Engineer: The target is yeast RAM2, the alpha subunit shared by protein farnesyltransferase and geranylgeranyltransferase type 1. The site is a mostly helical surface mixing charged and hydrophobic residues. The binder is a 124-residue nanobody, numbered sequentially along its chain.

Target sequence: MEEYDYSDVKPLPIETDLQDELCRIMYTEDYKRLMGLARALISLNELSPRALQLTAEIIDVAPAFYTIWNYRFNIVRHMMSESEDTVLYLNKELDWLDEVTLNNPKNYQIWSYRQSLLKLHPSPSFKRELPILKLMIDDDSKNYHVWSYRKWCCLFFSDFQHELAYASDLIETDIYNNSAWTHRMFYWVNAKDVISKVELADELQFIMDKIQLVPQNISPWTYLRGFQELFHDRLQWDSKVVDFATTFIGDVLSLPIGSPEDLPEIESSYALEFLAYHWGADPCTRDNAVKAYSLLAIKYDPIRKNLWHHKINNLN

Starting nanobody: QVQLVESGGGMVQPGGSLRLSCAASGFIFSIYAMSWVRRAPGKGPEWVSTISGYGGSTSYADSVKGRFTISRDNAKNTLYLQMNSLKPEDTALYYCARDLTTYYDSSGSEFDYWGQGTQVTVSS

This is the structural model for those sequences.
Amino acid sequence: MEEYDYSDVKPLPIETDLQDELCRIMYTEDYKRLMGLARALISLNELSPRALQLTAEIIDVAPAFYTIWNYRFNIVRHMMSESEDTVLYLNKELDWLDEVTLNNPKNYQIWSYRQSLLKLHPSPSFKRELPILKLMIDDDSKNYHVWSYRKWCCLFFSDFQHELAYASDLIETDIYNNSAWTHRMFYWVNAKDVISKVELADELQFIMDKIQLVPQNISPWTYLRGFQELFHDRLQWDSKVVDFATTFIGDVLSLPIGSPEDLPEIESSYALEFLAYHWGADPCTRDNAVKAYSLLAIKYDPIRKNLWHHKINNLN
Amino acid sequence: QVQLVESGGGMVQPGGSLRLSCAASGFIFSIYAMSWVRRAPGKGPEWVSTISGYGGSTSYADSVKGRFTISRDNAKNTLYLQMNSLKPEDTALYYCARDLTTYYDSSGSEFDYWGQGTQVTVSS
Repeated sequence: MEEYDYSDVKPLPIETDLQDELCRIMYTEDYKRLMGLARALISLNELSPRALQLTAEIIDVAPAFYTIWNYRFNIVRHMMSESEDTVLYLNKELDWLDEVTLNNPKNYQIWSYRQSLLKLHPSPSFKRELPILKLMIDDDSKNYHVWSYRKWCCLFFSDFQHELAYASDLIETDIYNNSAWTHRMFYWVNAKDVISKVELADELQFIMDKIQLVPQNISPWTYLRGFQELFHDRLQWDSKVVDFATTFIGDVLSLPIGSPEDLPEIESSYALEFLAYHWGADPCTRDNAVKAYSLLAIKYDPIRKNLWHHKINNLN
Repeated sequence: QVQLVESGGGMVQPGGSLRLSCAASGFIFSIYAMSWVRRAPGKGPEWVSTISGYGGSTSYADSVKGRFTISRDNAKNTLYLQMNSLKPEDTALYYCARDLTTYYDSSGSEFDYWGQGTQVTVSS
């Protein structure tokens, strides 16, 4: 790590009541010095190698401080314009950012800064982004910020070539991974202008196969409902999907609604919820929807009983 | 900053062995595939071998298969190439390269950083 001389710089102190709140965080004298120098260099608009190093030191101890990220971006933009090899300069910045990311996996400013670097980059590469994305998803497969950045990359590069296979692999590893199911939907919404009948049929089969493996998994049921709504194929799928969902609830709809003890166990409460939603959209099947919601309220999902009563009220 | 420093080259008789090392710094070594690439006098770069970031997958050019072994030690940030049964045609400057290839991508190798290289000379 390079040492720079700041003896010509007069640190600027904090001037707000926020200092009292931040004192609960146990500010060190080193932190106060770093921030004072940063405020001074920002006010001078100094875009120099020592200013760049100062921002790295501050990010190391205070990675959530937006103003320092913005200042660093201004320094990088200035210094890259003076660089003999702009591509190499920005690739080095991205490599530095990878190490910051490893130490701060939940910090969303890192990913916003990374987007800004790619937009500035004369020859950005999606392949270059994949190692850090894989590391972060392997560490926490539900990290919303990393998934949002990957989606942004797909759109920025207009490259969805591997995303369906990637989502499939993650679902094979953990069928409950809702982030992987959500990314699979992102693919279908964004990757293609036209989706063929064969592709739709294959996707329905994929969904049904995954439901069959673990019928009480909310993720594929939510995905099935969203996929059907988004692509407006429910008339072509309606009887097939209803017949499929019915296999997970047995005969409960033919039974009188009584006490919970008199009702059988079912393979999936989410199947019942899906059917209730389906039948509620059509006045001809509204009575079936009312019964399904009632069964959810009484036995199969009583924790959410107020939701089911609300749904019933809205049907009338 | 990314640095790749090769060592272990030298002169050796045909049939001999050498072990090349590459010390990596300035990046998260364990998440990148790494490759050895060589350049013989008057020729362009020739890919030699690749190892995945986690070390579970290796691949070799046909010209070195069975004679060369790529390995890595992620705790030491070091890439290795064990070269056995060396031939005069193996004479080259050997480079360590950071490889952007992933197991999801079959489009071939893309190298973004290279070392300075270490000379291997095989002659009697």

Analyst: All the structures and outcomes here are predicted by computation, and none has been checked by experiment. The starting nanobody has no reliable placement on the target.

Engineer: Does G53W with Y54S, in CDR2, weaken or strengthen its grip?

Analyst: Neither, the predicted grip is essentially unchanged. The new Trp53 rests against target Lys134, while Ser54 makes no lasting contact. That brings no advantage, so the starting design remains the current lead.

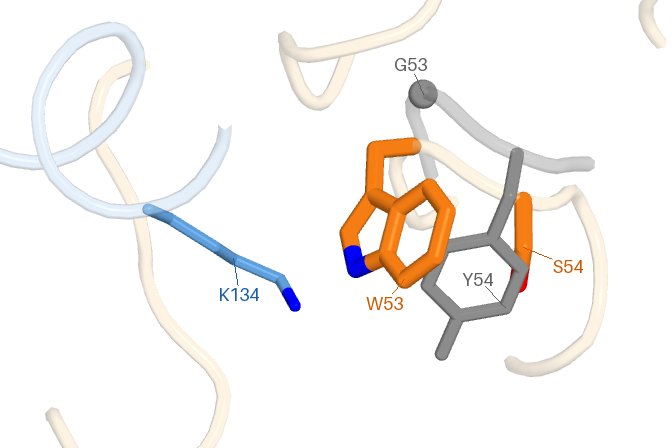
G53W and Y54S are shown with target Lys134, with old side chains gray, new ones orange and target residues blue. Throughout, dashed lines are the polar contacts of just the one model drawn; the text goes by what most predictions agree on, which may be fewer bonds.

Engineer: Would a design combining Y54S with T101S and T102P, both in CDR3, be preferred over the current lead?

Analyst: No, neither is predicted to bind better. Proline restricts a loop's backbone, but this design still has no dependable placement, so there are no contacts to interpret.

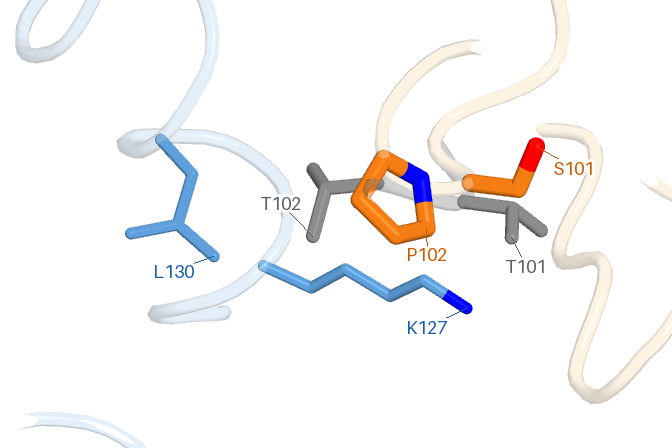
T102P and T101S are shown with target Lys127 and Leu130.

Engineer: How would you describe the impact of Y54S, T102P and Y103L on binding?

Analyst: Negligible, according to the prediction. Exchanging the aromatic Tyr103 of CDR3 for leucine, alongside the serine and proline, leaves the nanobody's position unresolved.

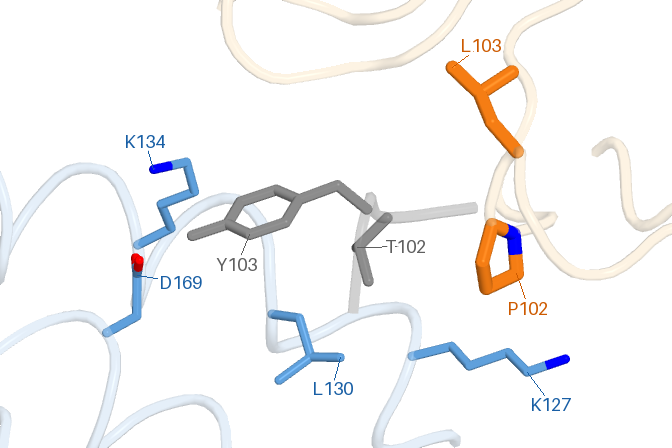
T102P and Y103L are shown with target Lys127, Leu130, Lys134 and Asp169.

Engineer: Does D112W, late in CDR3, loosen or tighten the grip?

Analyst: It probably loosens the modelled grip, so Asp112 stays. A small acid gives way to a bulky aromatic ring, but neither design is placed well enough to show what that changes.

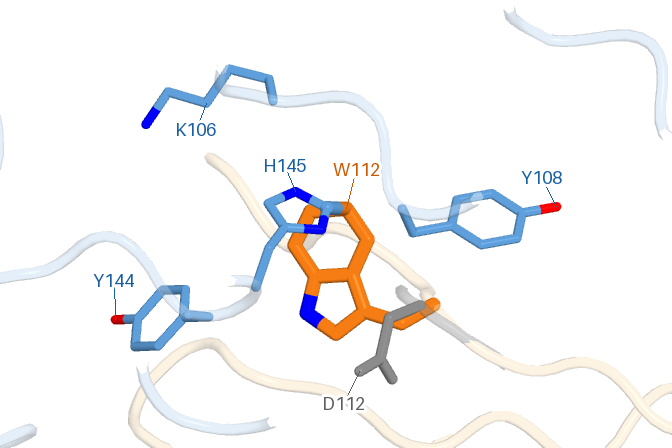
D112W is shown with target Lys106, Tyr108, Tyr144 and His145, with the old binder laid onto the new pose.

Engineer: Would Y54E be preferred for engaging the target?

Analyst: Yes, it is predicted to bind better and becomes the current lead. Glu54 puts a negative charge in place of a CDR2 aromatic ring, yet has no consistent partner on the target. The contacts don't explain the gain.

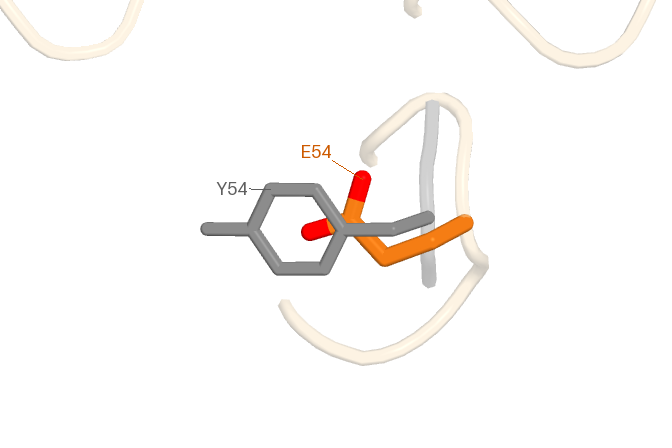
Y54E is shown with no target residue close enough to draw.

Engineer: What is the impact of I28L and Y32W in CDR1, together with S106E in CDR3?

Analyst: Positive, the prediction suggests, and all three carry forward. Leu28 lies against target Asp98, Glu99 and Leu102, as isoleucine does. Tyr32 hydrogen-bonds to target Asp98 and touches Pro131, whereas Trp32 gives up that bond and spans target Arg128 and Pro131. Glu106 has no stable contact. The broader ring plausibly covers the proline and arginine better, but no one substitution can take the credit.

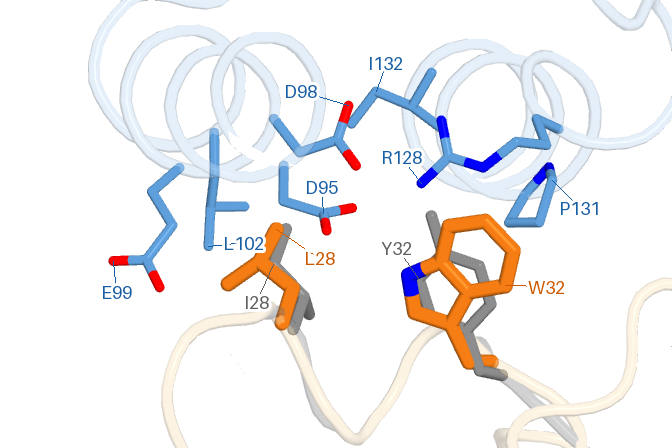
I28L and Y32W are shown with target Asp95, Asp98, Glu99, Leu102, Arg128, Pro131 and Ile132.

Engineer: Does E106A alone weaken or strengthen the hold?

Analyst: Neither, the computed hold is about the same, and the current lead stands. Neither side chain at 106 engages the target steadily, so the charge seems dispensable. Elsewhere, binder Tyr113 meets target Asp95, and binder Tyr104 leaves target Ala165.

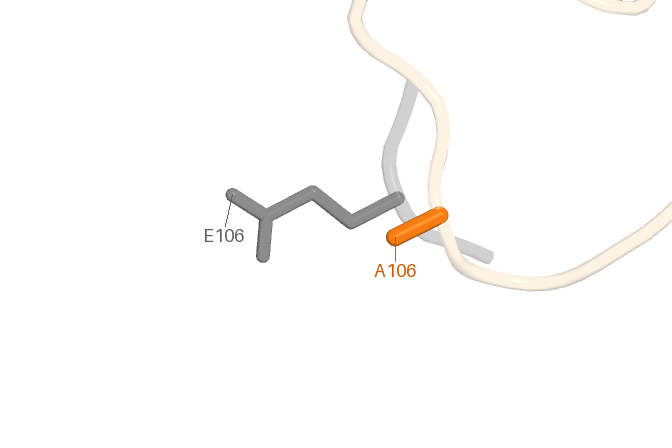
E106A is shown with no target residue near enough to draw.

Engineer: Would G53S with T102N be preferred over the current lead?

Analyst: No, their predicted binding is similar, so the pair is dropped. Position 53 still lacks a regular partner, and Asn102 sits against target Leu130 just as threonine does. Binder Tyr104 gains a backbone hydrogen bond to target His162 and packing against Asp169, and binder Asp105 reaches target Lys127, all without net benefit.

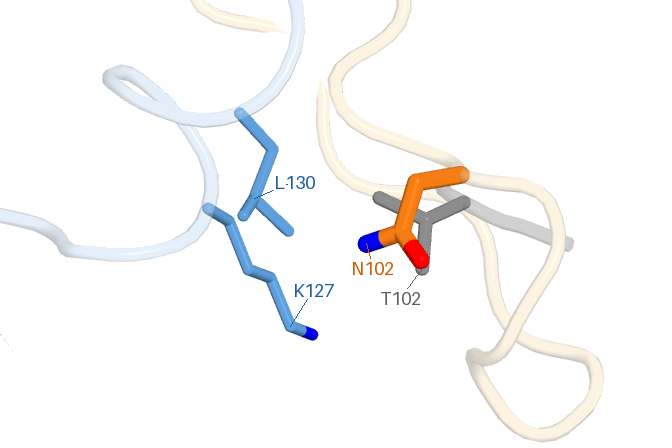
T102N is shown with target Lys127 and Leu130.

Engineer: How would you describe the impact of W32I?

Analyst: Strongly negative in the prediction, so Trp32 stays. With tryptophan, CDR1 rests on target Arg128 and Pro131. With isoleucine, the nanobody no longer has a reliable placement. Both residues are hydrophobic, which suggests that this spot needs a broad, flat ring.

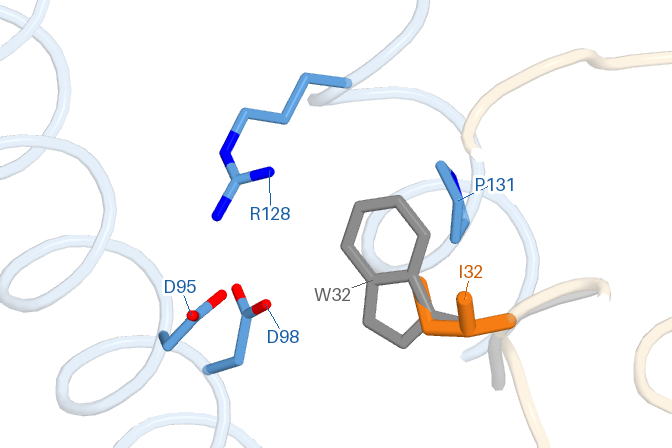
W32I is shown with target Asp95, Asp98, Arg128 and Pro131.

Engineer: Does pairing G53S with E106A weaken or strengthen the grip?

Analyst: Neither, the expected grip hardly moves, and the current lead is kept. Neither position holds onto the target before or after. Binder Tyr104 and Tyr113 add packing against target Asp169 and Asp95 respectively, to no evident effect.

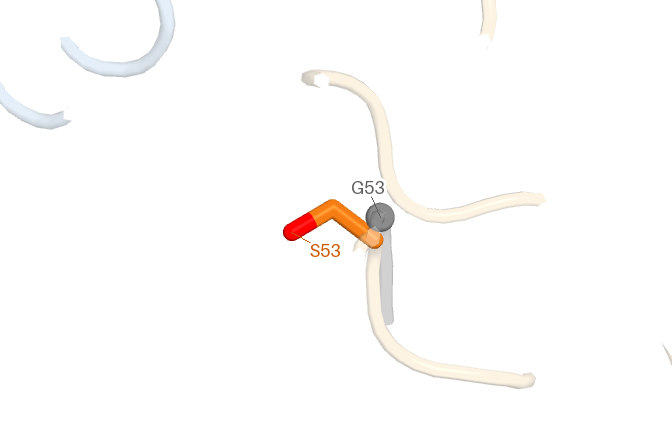
G53S is shown with no target residue within drawing range.

Engineer: Would T102N with S109T, both in CDR3, be preferred?

Analyst: Yes, this design is predicted to bind better and becomes the current lead. Asn102 keeps threonine's contact with target Leu130, and position 109 has no persistent contact either way, so the contacts leave the gain unexplained. Since T102N brings no gain alongside G53S, its value may depend on the surrounding sequence.

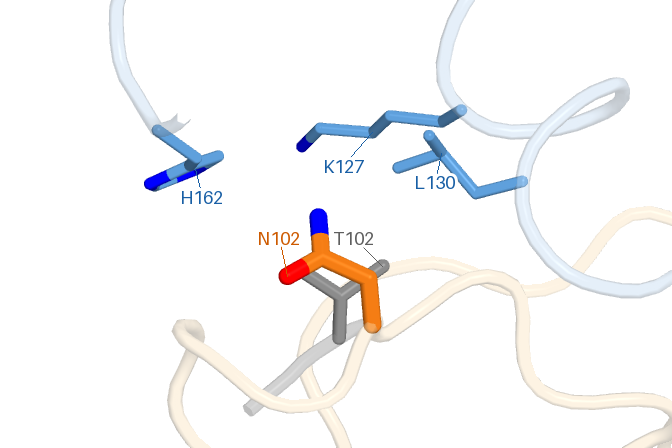
T102N is shown with target Lys127, Leu130 and His162.

Engineer: What is the impact of the reversal N102T, with Thr109 kept?

Analyst: Slightly negative, as modelled, so Asn102 stays. Thr102 touches target Lys127 as well as Leu130. Binder Tyr103 gains a hydrogen bond to target Asp169, while binder Tyr104 loses its own and trades packing on target Tyr166 for a bond to that residue's backbone. Binder Asp105 also loses its hydrogen bond to target His162. Asparagine may help a little here by arranging its neighbours in the loop.

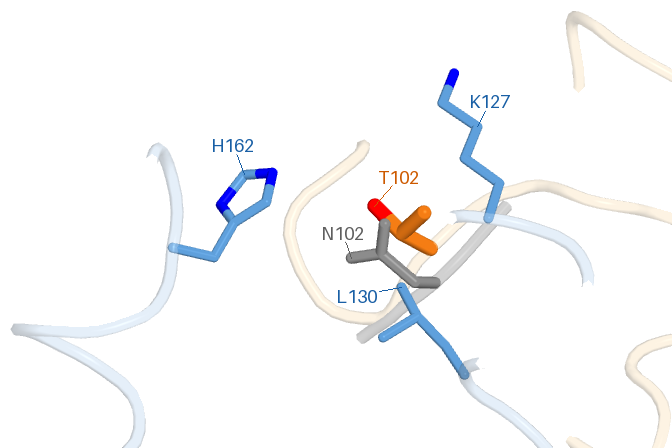
N102T is shown with target Lys127, Leu130 and His162.

Engineer: Does D105N, in the same loop, loosen or tighten the hold?

Analyst: Neither, the predicted hold is much the same, and the current lead stands. Asp105 forms a salt bridge with target Lys127 and a hydrogen bond with His162, and neutral asparagine keeps neither. Binder Tyr103 picks up target Leu130 and Lys134 as binder Asn102 leaves Leu130, and binder Tyr104 exchanges target Ala165 and Tyr166 for Lys127. This repacking may offset the lost polar contacts.

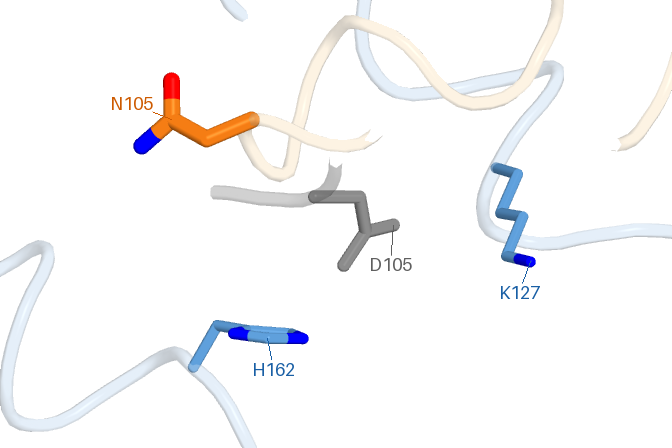
D105N is shown with target Lys127 and His162.

Engineer: Would Y103P with S107L, also in CDR3, be preferred over the current lead?

Analyst: No, neither design is expected to bind better. Tyr103 only grazes target Asp169, and Pro103 has no lasting contact, nor does either residue at 107. Binder Leu100 gains packing on target Lys127, and binder Asn102 and Asp105 on target His162. That may balance the loss of the salt bridges from binder Asp105 and Asp112, and of binder Phe27's contact with target Asp95.

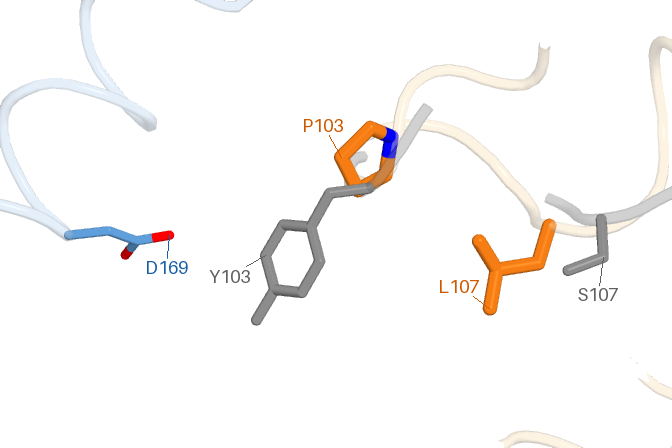
Y103P and S107L are shown with target Asp169.

Engineer: How would you describe the impact of S30K and S35A in CDR1, plus E106A?

Analyst: Most likely negligible in the prediction, and the set is not adopted. None of the old side chains has a steady partner, and of the new ones only Lys30 brushes the target, at Leu102. Binder Leu28 and Tyr104 gain backbone hydrogen bonds to target Glu99 and His162 respectively. Binder Asp105 trades its salt bridge and hydrogen bond for packing on His162, so gains and losses may cancel.

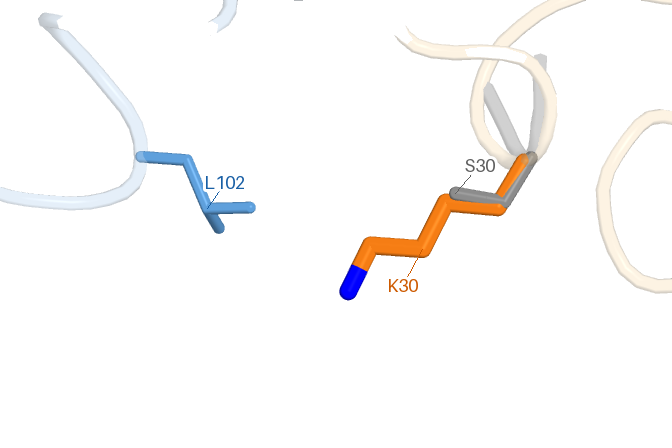
S30K is shown with target Leu102.

Engineer: Does S52R in CDR2, with E106A, weaken or strengthen the grip?

Analyst: It strengthens the predicted grip, and this design becomes the current lead. Neither position contacts the target consistently before or after, so the mechanism is unclear. Both substitutions make the binder's net charge more positive. E106A alone is neutral in an earlier design, which points toward Arg52, but S52R is not tried by itself.

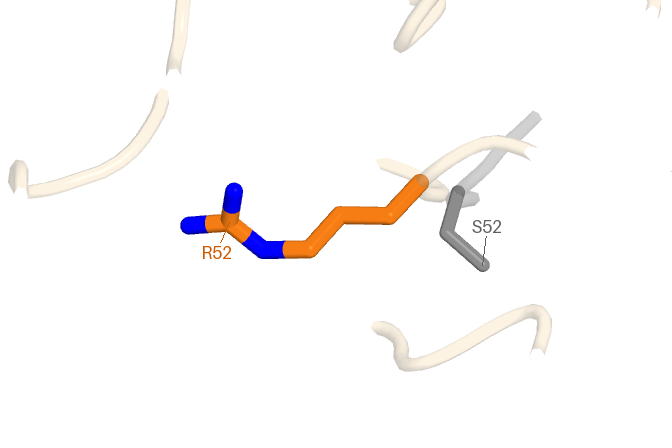
S52R is shown with no target residue close enough to draw.

Engineer: Would N102L be preferred for engaging the target?

Analyst: No, the current lead is predicted to bind far better. Leu102 keeps the contact with target Leu130 and adds His162, while binder Leu100 gains target Arg128. However, binder Tyr104 loses both its packing and its hydrogen bond with target Asp169, bonding to His162 instead, and binder Leu28 loses target Glu99. Leucine is bulkier and less polar than asparagine or threonine, and may push the loop into a poorer fit.

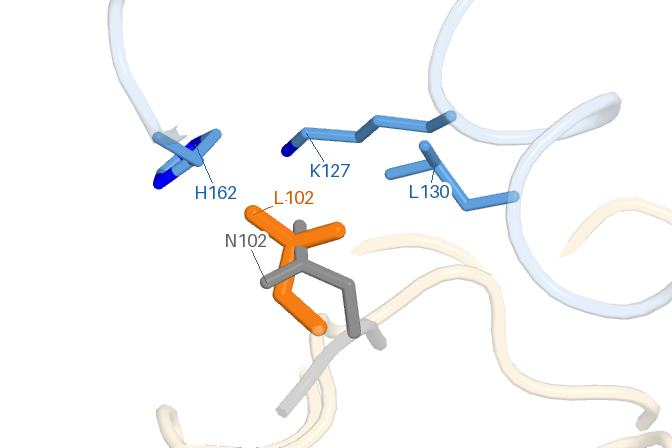
N102L is shown with target Lys127, Leu130 and His162.

Engineer: Which design is best overall?

Analyst: The one carrying I28L, Y32W, S52R, Y54E, T102N, S106A and S109T relative to the start. It is predicted to bind far better than the starting nanobody, with a confidently modelled interface.

Final sequence: QVQLVESGGGMVQPGGSLRLSCAASGFLFSIWAMSWVRRAPGKGPEWVSTIRGEGGSTSYADSVKGRFTISRDNAKNTLYLQMNSLKPEDTALYYCARDLTNYYDASGTEFDYWGQGTQVTVSS

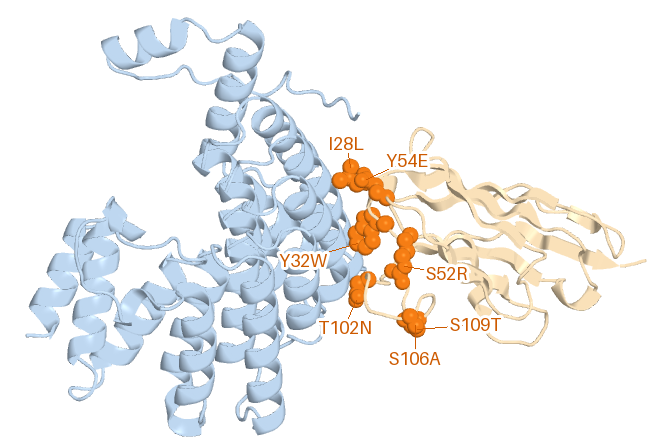
The whole final complex is shown with the target pale blue, the binder pale orange and the side chains that differ from the start as orange spheres.

Engineer: What does this target want from a binder?

Analyst: The predictions favor an interface carried by CDR1 and CDR3. CDR1 supplies hydrophobic side chains: a broad aromatic ring at 32 over target Arg128 and Pro131, Leu28 against target Asp98, Glu99 and Leu102, Phe27 against target Asp95, and Ile31 on target Pro131, Ile132 and Leu135.

In CDR3, they favor a small polar residue at 102, beside target Leu130. Binder Tyr104 lies along target His162, Ala165, Tyr166 and Asp169, hydrogen-bonding to the last. Complementary charges complete the fit: binder Asp105 and Glu110 pair with target Lys127, binder Asp112 with target Arg128, and binder Arg98 with target Asp95, although Arg98 also sits near the like-charged Arg128. Binder Tyr113 hydrogen-bonds to that same Asp95. Most of these roles rest on the modelled structure alone, and the charge at 105 appears replaceable.

The predictions argue against isoleucine at binder position 32, leucine at 102 and probably tryptophan at 112. They favor keeping Glu54 and, less certainly, Arg52, even though neither has a steady contact with the target.